Side-chain preferences of an antibody Fv against a putative Rhodobacterales endonuclease

The starting design was an antibody Fv modelled against two neighbouring parts of a putative endonuclease from Rhodobacterales: a mostly helical stretch and the C-terminal tail.

Target sequence: MSTEILPPALDARRQTGRASYEDGVAAEDGVARHYEGLGARVVARRWRGPGGEIDLVCVQGVDIVFVEVKKAETHDEAAMRLSGTQLARICASAEAWLADHDSGLACARVDLALVDGAGRIAVIENVSLV

Starting design: VH: EVQLVESGGGLVKPGGSLRLSCAASGFTFSDYSMHWVRQTPEKRLEWVATINSDGSSTYFPDSVKGRFTISRDNAKNSLYLQMNSLRAEDTAVYYCARSPDDDPDNELYVLDVWGQGTTVTVSS VL: DIVMTQTPLSLSVTPGQPASISCKSSQRLPGSYALVGLNWYLQKPGQSPQLLIYYVERHDSGVPDRFSGSGSGTDFTLKISRVEAEDVGVYYCMQSENHRITFGGGTKVEIK

In silico complex, binder last:
């Protein structure tokens, strides 16, 4: 069983404890459950595009949400791991996914899902806006 | 507790050499790029060297390129700065600092933890 | 290299009053989408520099809400809404474009 993921709205003032060091698959599973809890449907995982691999592709209402998962001991450390080069590669793959899966959907975005050492999830939405 | 501890500073004559060390603890050292930054007597901060997480890439400003080398030993959680052909303008407090990063193309450095510094004085 | 110019060089503030520090870069700091690599550090008396703000506006862990960062292009600002005694020190901005780190010259903040 994968490491349990706490809801992102759970009180951030609770003590941060080290749950367990988990691999990227466990963190991605927790993020997938997070989006499903918000009413999204995960339609692809680890999808390989021309810019590289997208961790999750979700459909949420009329939105297509491309999710990059970052983990570290704290959410701030996880956020600091995203590079502009990596983000450009993710956006190139997202464009290819949209071209291959022409949905007619009005909106797409790229989100950054941050997983800390205790498995808690925080999300930065729309990291692809300039 | 995340810690960076510099050592190896001292008094050296112009043209001399000195090797600084930085001991890291409380984190997975190999998940971080490492940096040397110095603070001059005028309190200016000057970047000195960068090494990426696996040691495959290094970067230097023109002022020290060819005189300084940076290296790391991930098995020993240690960072090093070899300083050769020292000049009076190299007099400073030398800090080591880390940045979360294992992408060799990352340019968005965040020096989130700094050591306490070690003093280097280059004087006749 | 990109030159980072801070103003003012020093600031003497009555406790509880606001403070504002400018950092201007000699070239536009190109964002990568939503991310611009402009960070702020505080060096308190007798201490090493410590991270306050990363990516223009994001707080490091434990940084009080009275600190705020803003800006884009070449013009960046750090504001302290109500200066407290613990905020005394020298503030530096930093950028790292092309792996070449440069810092602003520093702004000394004192209590009057």
């Amino acid at each position: 069983m994968s490491t349990e993921i706490l809801p992102p709205a759970l009180d951030a003032r609770r003590q941060t404890g080290r749950a367990s060091y988990e691999d990227g698959v466990a963190a991605e599973d927790g993020v997938a459950r997070h989006y499903e809890g918000l009413g999204a449907r995960v339609v692809a995982r680890r999808w390989r595009g021309p810019g590289g691999e997208i961790d999750l592709v979700c459909v949420q209402g009329v939105d297509i949400v491309f999710v990059e998962v970052k983990k570290a001991e704290t959410h701030d450390e996880a956020a600091m791991r995203l590079s502009g080069t990596q983000l450009a590669r993710i956006c190139a793959s997202a464009e290819a996914w949209l071209a291959d899966h022409d949905s007619g959907l009005a909106c797409a975005r790229v989100d950054l899902a941050l997983v800390d050492g205790a498995g808690r999830i925080a999300v930065i939405e729309n990291v692809s806006l300039v | 507790e995340v810690q960076l501890v510099e050592s190896g500073g001292g008094l050296v004559k112009p043209g001399g050499s000195l090797r600084l060390s930085c001991a890291a603890s409380g984190f997975t050292f190999s998940d971080y790029s490492m940096h040397w930054v110095r603070q001059t007597p005028e309190k200016r901060l000057e970047w000195v060297a960068t090494i990426n997480s696996d040691g495959s890439s290094t970067y230097f400003p023109d002022s020290v390129k060819g005189r300084f080398t940076i290296s790391r030993d991930n098995a020993k959680n240690s960072l090093y700065l070899q300083m050769n052909s020292l000049r009076a303008e190299d007099t400073a407090v030398y800090y080591c600092a880390r940045s979360p990063d294992d992408d060799p193309d990352n340019e968005l450095y965040v020096l989130d933890v700094w050591g306490q510094g070690t003093t280097v004085t280059v004087s006749s | 290299d990109i030159v980072m110019t801070q103003t003012p060089l020093s600031l003497s503030v009555t406790p509880g009053q606001p403070a504002s520090i400018s950092c201007k870069s000699s070239q536009r700091l190109p964002g990568s989408y939503a991310l611009v690599g402009l960070n702020w550090y505080l060096q308190k008396p007798g201490q090493s520099p410590q991270l306050l703000i990363y990516y223009v506006e994001r707080h490091d862990s434990g940084v009080p809400d009275r600190f705020s960062g803003s800006g884009s292009g070449t013009d960046f600002t750090l504001k302290i809404s109500r200066v407290e005694a613990e905020d005394v020190g020298v503030y530096y901005c930093m950028q790292s474009e092309n792996h070449r780190i440069t810092f602003g010259g520093g702004t000394k903040v004192e209590i009057k």

Binder residues are marked HC (heavy chain) or LC (light chain) and numbered sequentially along each chain; unmarked residues are the target's. Every structure was predicted and every effect came from comparing computed interfaces, with nothing measured.

At the centre, Met80 lay against HC Pro100, HC Val110, LC Tyr54 and LC Tyr55. Glu77 paired with HC Arg98 and HC Tyr32, while Asp76 hydrogen-bonded to LC Tyr54. These two acids also lay near HC Asp112 and LC Asp60, respectively. The first LC loop reached the tail around Val127.

Step 1 changed HC aspartate 101 to serine and LC aspartate 60 to leucine, which appeared highly beneficial to predicted binding. LC Leu60 rested against Asp76, where two negative charges had faced each other, while HC position 101 only grazed Arg81 before and after. Relief of repulsion was the likelier explanation. This variant became the parent sequence.

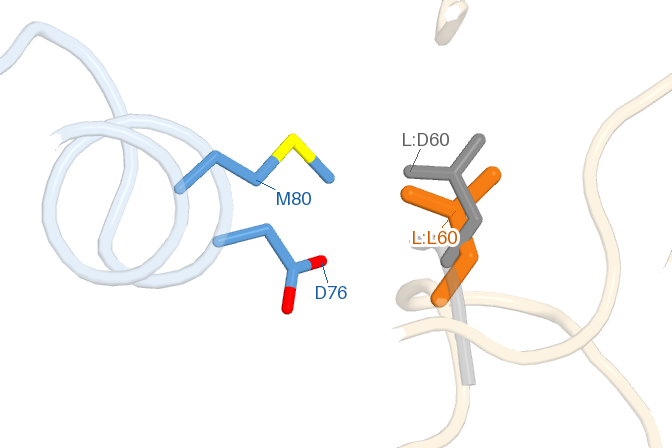
LC aspartate 60 to leucine near Asp76 and Met80, with the old side chain gray, the new one orange and target residues blue. Dashes in these pictures mark polar contacts in a single prediction; the discussion ignores those that don't recur across predictions.

Step 2 changed HC asparagine 106 to aspartate and LC histidine 59 to arginine, and the thing to know is that it strengthened the modelled interaction. The former stayed against Ser83 and the latter hardly reached Asp76. Arg81 gained contacts with HC Asp31 and HC Pro100, suggesting an indirect effect. Both mutations joined the parent sequence.

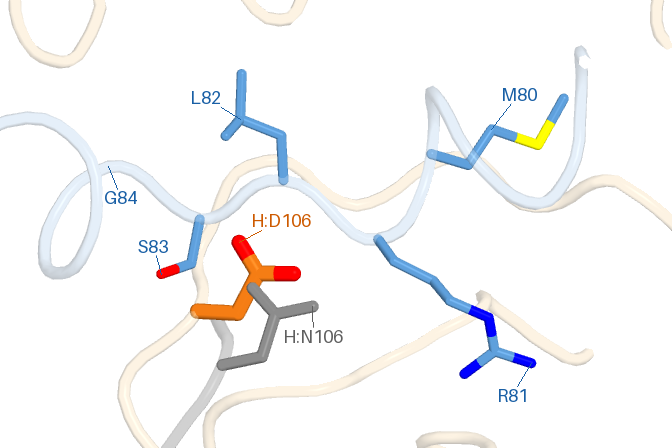
HC asparagine 106 to aspartate, beside Met80 through Gly84.

Step 3 tried LC alanine 34 to methionine and LC leucine 35 to phenylalanine; binding held steady, per the model. The methionine gave up a backbone hydrogen bond with Val127, while the phenylalanine kept Leu82 and reached Leu112 and Val127, perhaps compensating. As with every tie or loss, the parent sequence stayed unchanged.

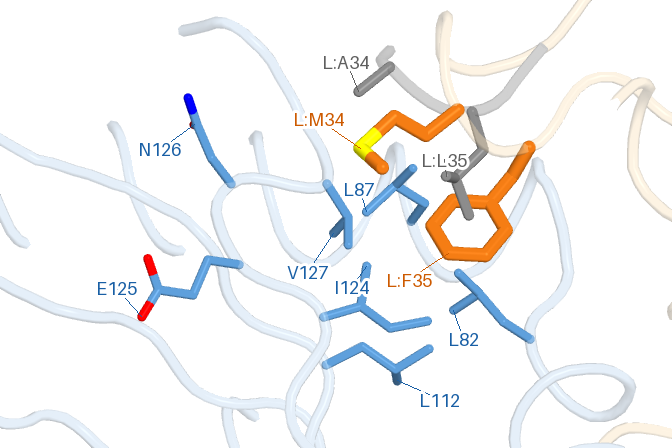
LC leucine 35 to phenylalanine and LC alanine 34 to methionine, near Leu82, Leu112 and Val127.

Once HC aspartate 105 to phenylalanine and LC arginine 58 to proline were introduced in step 4, the predicted interaction weakened sharply. HC position 105 remained peripheral, but LC Pro58 lost most of the arginine's packing against Ile124. Proline also restricts the backbone, which may have strained its loop.

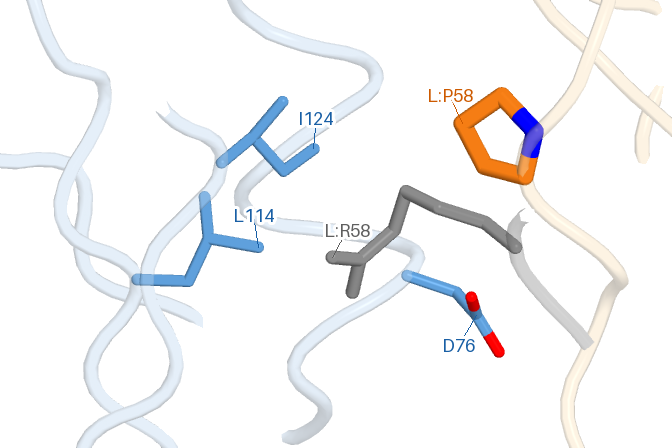
LC arginine 58 to proline, with Asp76, Leu114 and Ile124.

In step 5, HC aspartate 105 to glycine and LC leucine 60 to aspartate severely compromised predicted affinity. The glycine, like its predecessor, only brushed Thr85, whereas LC Asp60 put a negative charge back beside Asp76. This supported the repulsion inferred in step 1.

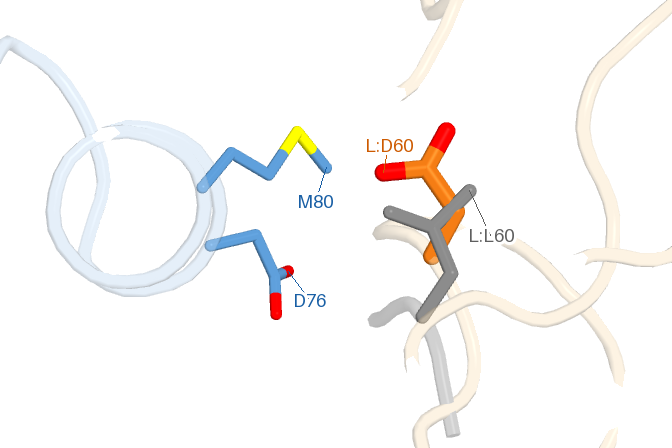
LC leucine 60 to aspartate, near Asp76 and Met80.

Step 6, HC aspartate 102 to tyrosine with LC serine 32 to asparagine, appeared detrimental to computed binding. LC position 32 stayed on Gly84. The tyrosine traded salt bridges to Lys70 and Arg81 for a hydrogen bond to Gln86, probably a poor exchange at this basic patch.

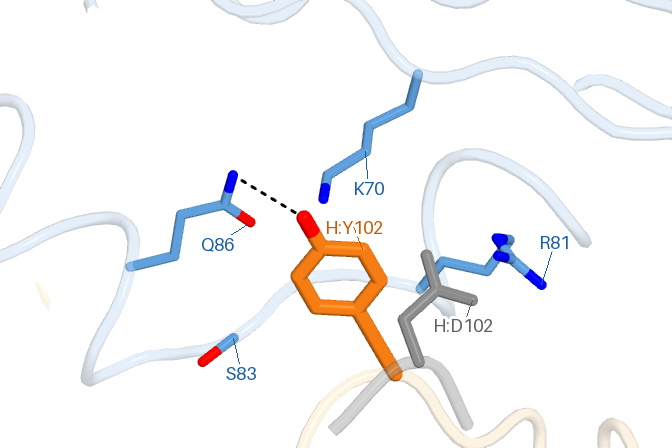
HC aspartate 102 to tyrosine, among Lys70, Arg81 and Gln86.

Step 7 combined HC aspartate 105 to glycine, HC aspartate 106 to asparagine, LC tyrosine 33 to glutamate and LC alanine 34 to serine, and the main point is that it left the predicted interaction much as it was. LC Glu33 lost the ring's packing on Leu87, Ala88, Cys91 and Ser128. New hydrogen bonds, from LC Ser34 to Asn126 and HC Asn106 to Thr85, may have offset that.

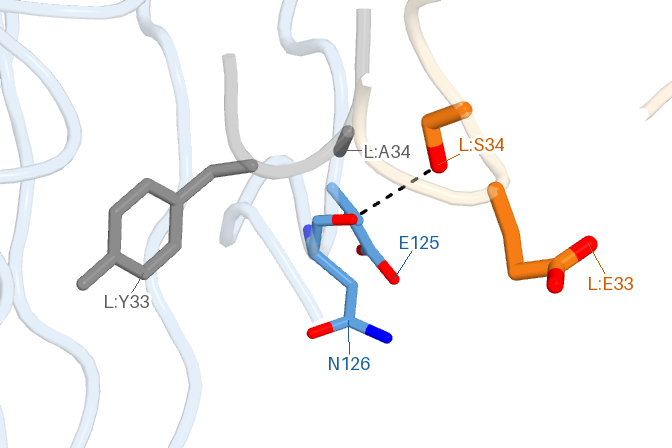
LC tyrosine 33 to glutamate and LC alanine 34 to serine, with Glu125 and Asn126.

Step 8 tried HC aspartate 106 to arginine and LC tyrosine 54 to valine; modelled binding dropped steeply. The arginine moved from Ser83 to the backbone of Met80 and Arg81. The small valine, at a framework position, lost the hydrogen bond to Asp76 and most packing on Asp76, Ala79 and Met80. Either mutation could have been responsible.

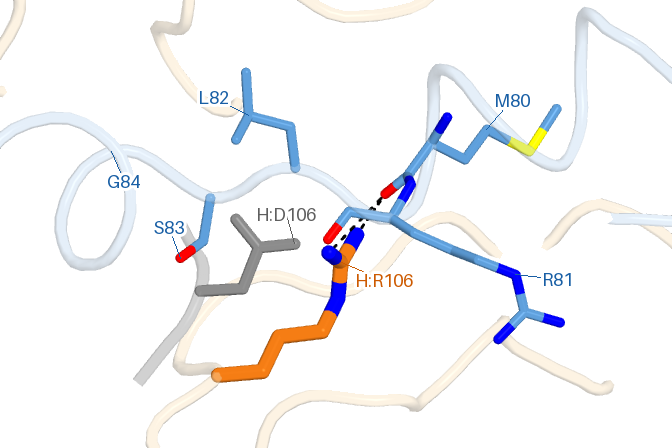
HC aspartate 106 to arginine, beside Met80, Arg81 and Ser83.

Once HC serine 101 to glutamine and LC serine 61 to histidine were introduced in step 9, the computed interaction persisted essentially unaltered. HC Gln101 scarcely met Arg81, and LC His61 still bonded to Asp76 through its backbone, so side-chain identity apparently mattered little here.

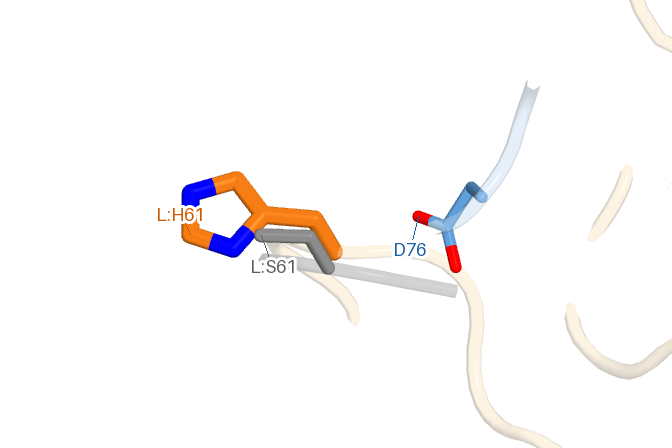
LC serine 61 to histidine, beside Asp76.

In step 10, HC leucine 108 to phenylalanine and LC tyrosine 33 to asparagine spared predicted affinity. The phenylalanine lay on Gly84 instead of Ser83, and the asparagine kept only a glancing contact with Ser128. Again the tyrosine's packing around Leu87 seemed dispensable.

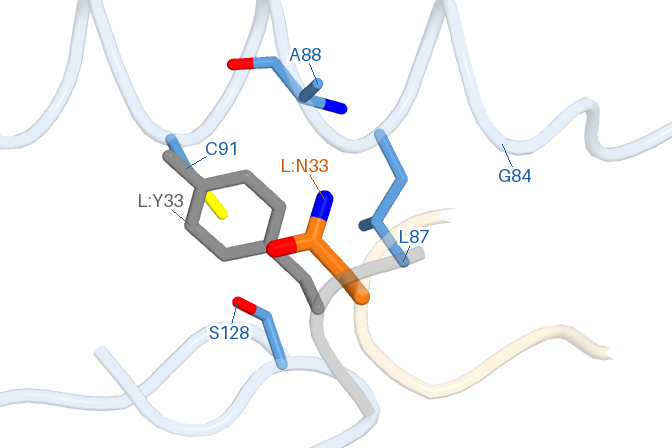
LC tyrosine 33 to asparagine, with Leu87, Ala88, Cys91 and Ser128.

Step 11 brought HC aspartate 106 to glutamate, LC tyrosine 55 to asparagine, LC arginine 58 to glycine and LC leucine 60 to isoleucine, which together appeared very detrimental to predicted binding. LC Ile60 still met Asp76, but HC Glu106 loosened from Ser83. LC Asn55 lost Ala79 and Met80, and LC Gly58 lost Ile124, so stripping this loop of large side chains plausibly contributed.

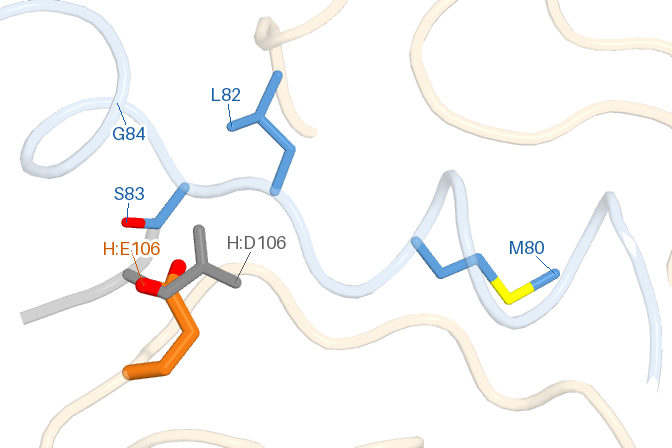
HC aspartate 106 to glutamate, near Leu82, Ser83 and Gly84.

Step 12 changed HC leucine 108 to phenylalanine and LC leucine 35 to isoleucine, and the thing to note is that it left the modelled interaction about the same. The phenylalanine added Gly84 to its Ser83 contact, while the isoleucine kept Leu82 and released Leu87. Both sites seemed tolerant of hydrophobic swaps.

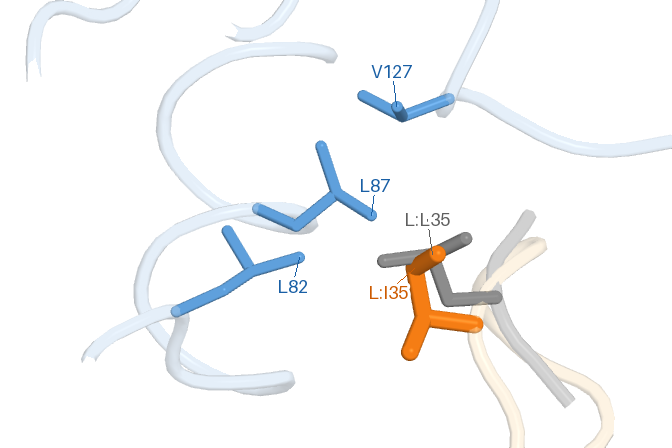
LC leucine 35 to isoleucine, with Leu82, Leu87 and Val127.

Step 13 tried HC proline 100 to methionine, HC aspartate 102 to tyrosine, HC aspartate 112 to methionine and LC alanine 34 to threonine; binding fell heavily, per the model. Both methionines kept contact with Met80, the threonine stayed on the tail, and a like charge beside Glu77 disappeared. However, HC Tyr102 lost the salt bridges to Lys70 and Arg81, echoing step 6, and HC Tyr32 lost its bond to Glu77. Those losses may have dominated.

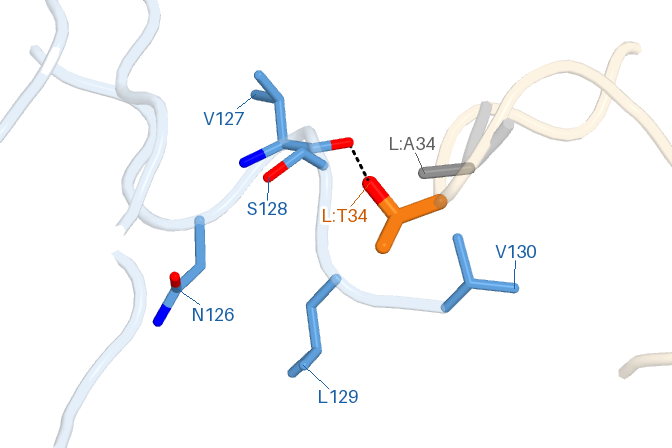
LC alanine 34 to threonine, along Asn126 through Val130.

Once step 14 introduced HC aspartate 31 to proline, HC arginine 98 to threonine, HC proline 100 to aspartate and LC tyrosine 54 to leucine, the predicted interaction persisted at similar strength. Bonds to Arg81, Glu77 and Asp76 vanished, but the Fv docked differently, with HC Asp100 hydrogen-bonding to Gly84 and Thr85. The tie therefore said little about these positions in the original pose.

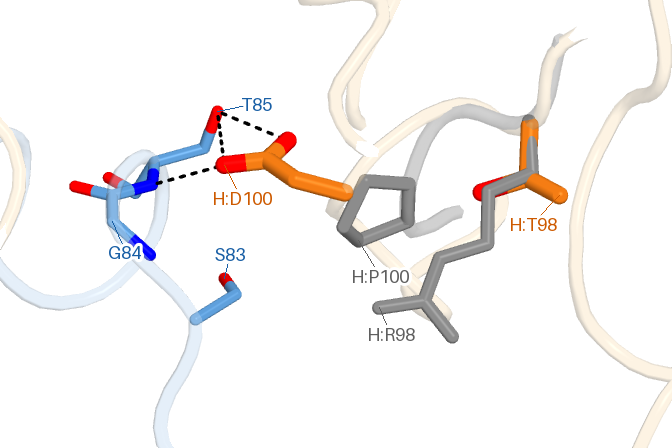
HC proline 100 to aspartate and HC arginine 98 to threonine, with Ser83, Gly84 and Thr85.

In step 15, HC serine 101 to aspartate, LC tyrosine 33 to threonine, LC leucine 35 to valine and LC arginine 58 to phenylalanine compromised expected affinity. HC Asp101 and LC Thr33 made no lasting contact, LC Val35 kept Leu82 but not Leu87, and LC Phe58 still covered Ile124. Several small losses may have added up.

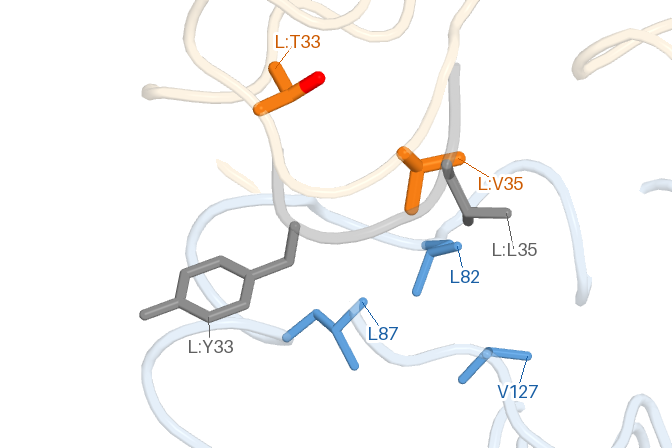
LC tyrosine 33 to threonine and LC leucine 35 to valine, near Leu82, Leu87 and Val127.

Step 16, HC aspartate 106 to glutamate with LC leucine 60 to alanine, appeared strongly detrimental to modelled binding. The glutamate stayed against Ser83, while the alanine hardly reached Asp76. Leucine's bulk may thus have mattered alongside its neutrality, although the glutamate, also present in step 11, could have shared the blame.

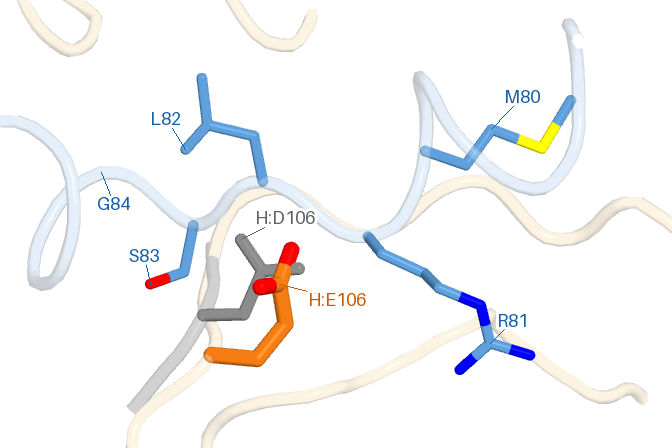
HC aspartate 106 to glutamate, beside Met80 through Gly84.

Step 17 combined HC glycine 26 to alanine, LC tyrosine 33 to tryptophan, LC leucine 35 to valine and LC serine 61 to tyrosine, and the thing to know is that it strengthened the predicted interaction. The pose shifted. LC Trp33 left the Leu87 patch for Ile124, Val127 and Leu129, hydrogen-bonding to the backbone of Asn126 and Leu129. LC Val35 lay along Leu82 to Gly84, LC Tyr61 kept the backbone bond to Asp76, and HC Ala26 stayed clear of the target. The large indole on the hydrophobic tail was a plausible cause, though never tested alone. All four mutations were kept.

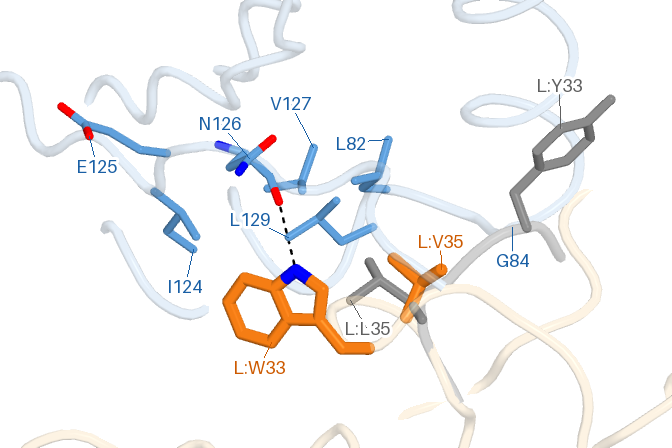
LC tyrosine 33 to tryptophan and LC leucine 35 to valine, with Leu82, Ile124, Val127 and Leu129.

The best design carried the mutations of steps 1, 2 and 17. Its interface was modelled confidently, and it was predicted to bind far better than the start.

Best design: VH: EVQLVESGGGLVKPGGSLRLSCAASAFTFSDYSMHWVRQTPEKRLEWVATINSDGSSTYFPDSVKGRFTISRDNAKNSLYLQMNSLRAEDTAVYYCARSPSDDPDDELYVLDVWGQGTTVTVSS VL: DIVMTQTPLSLSVTPGQPASISCKSSQRLPGSWAVVGLNWYLQKPGQSPQLLIYYVERRLYGVPDRFSGSGSGTDFTLKISRVEAEDVGVYYCMQSENHRITFGGGTKVEIK

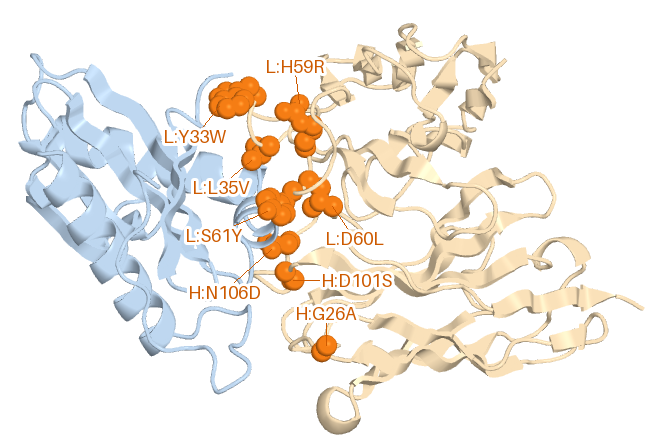
The whole complex, with the target pale blue, the binder pale orange and side chains that differ from the start as orange spheres.

Overall, the predictions favored enclosing Met80 with aromatic LC Tyr54 and LC Tyr55 and nonpolar HC Pro100 and HC Val110. They favored complementary partners nearby: HC Arg98 and HC Tyr32 for Glu77, and HC Asp102 for Lys70 and Arg81. Leucine was preferred at LC position 60 beside Asp76, as was a long side chain at LC position 58 for Ile124. In the best combination, LC Trp33 covered the tail and a hydrophobic residue at LC position 35 met Leu82.

With the caution that mutations always came in groups, the predictions argued against an acid or a very small residue at LC position 60, tyrosine at HC position 102, glutamate or arginine at HC position 106, and, in this pose, small replacements at LC positions 54, 55 and 58.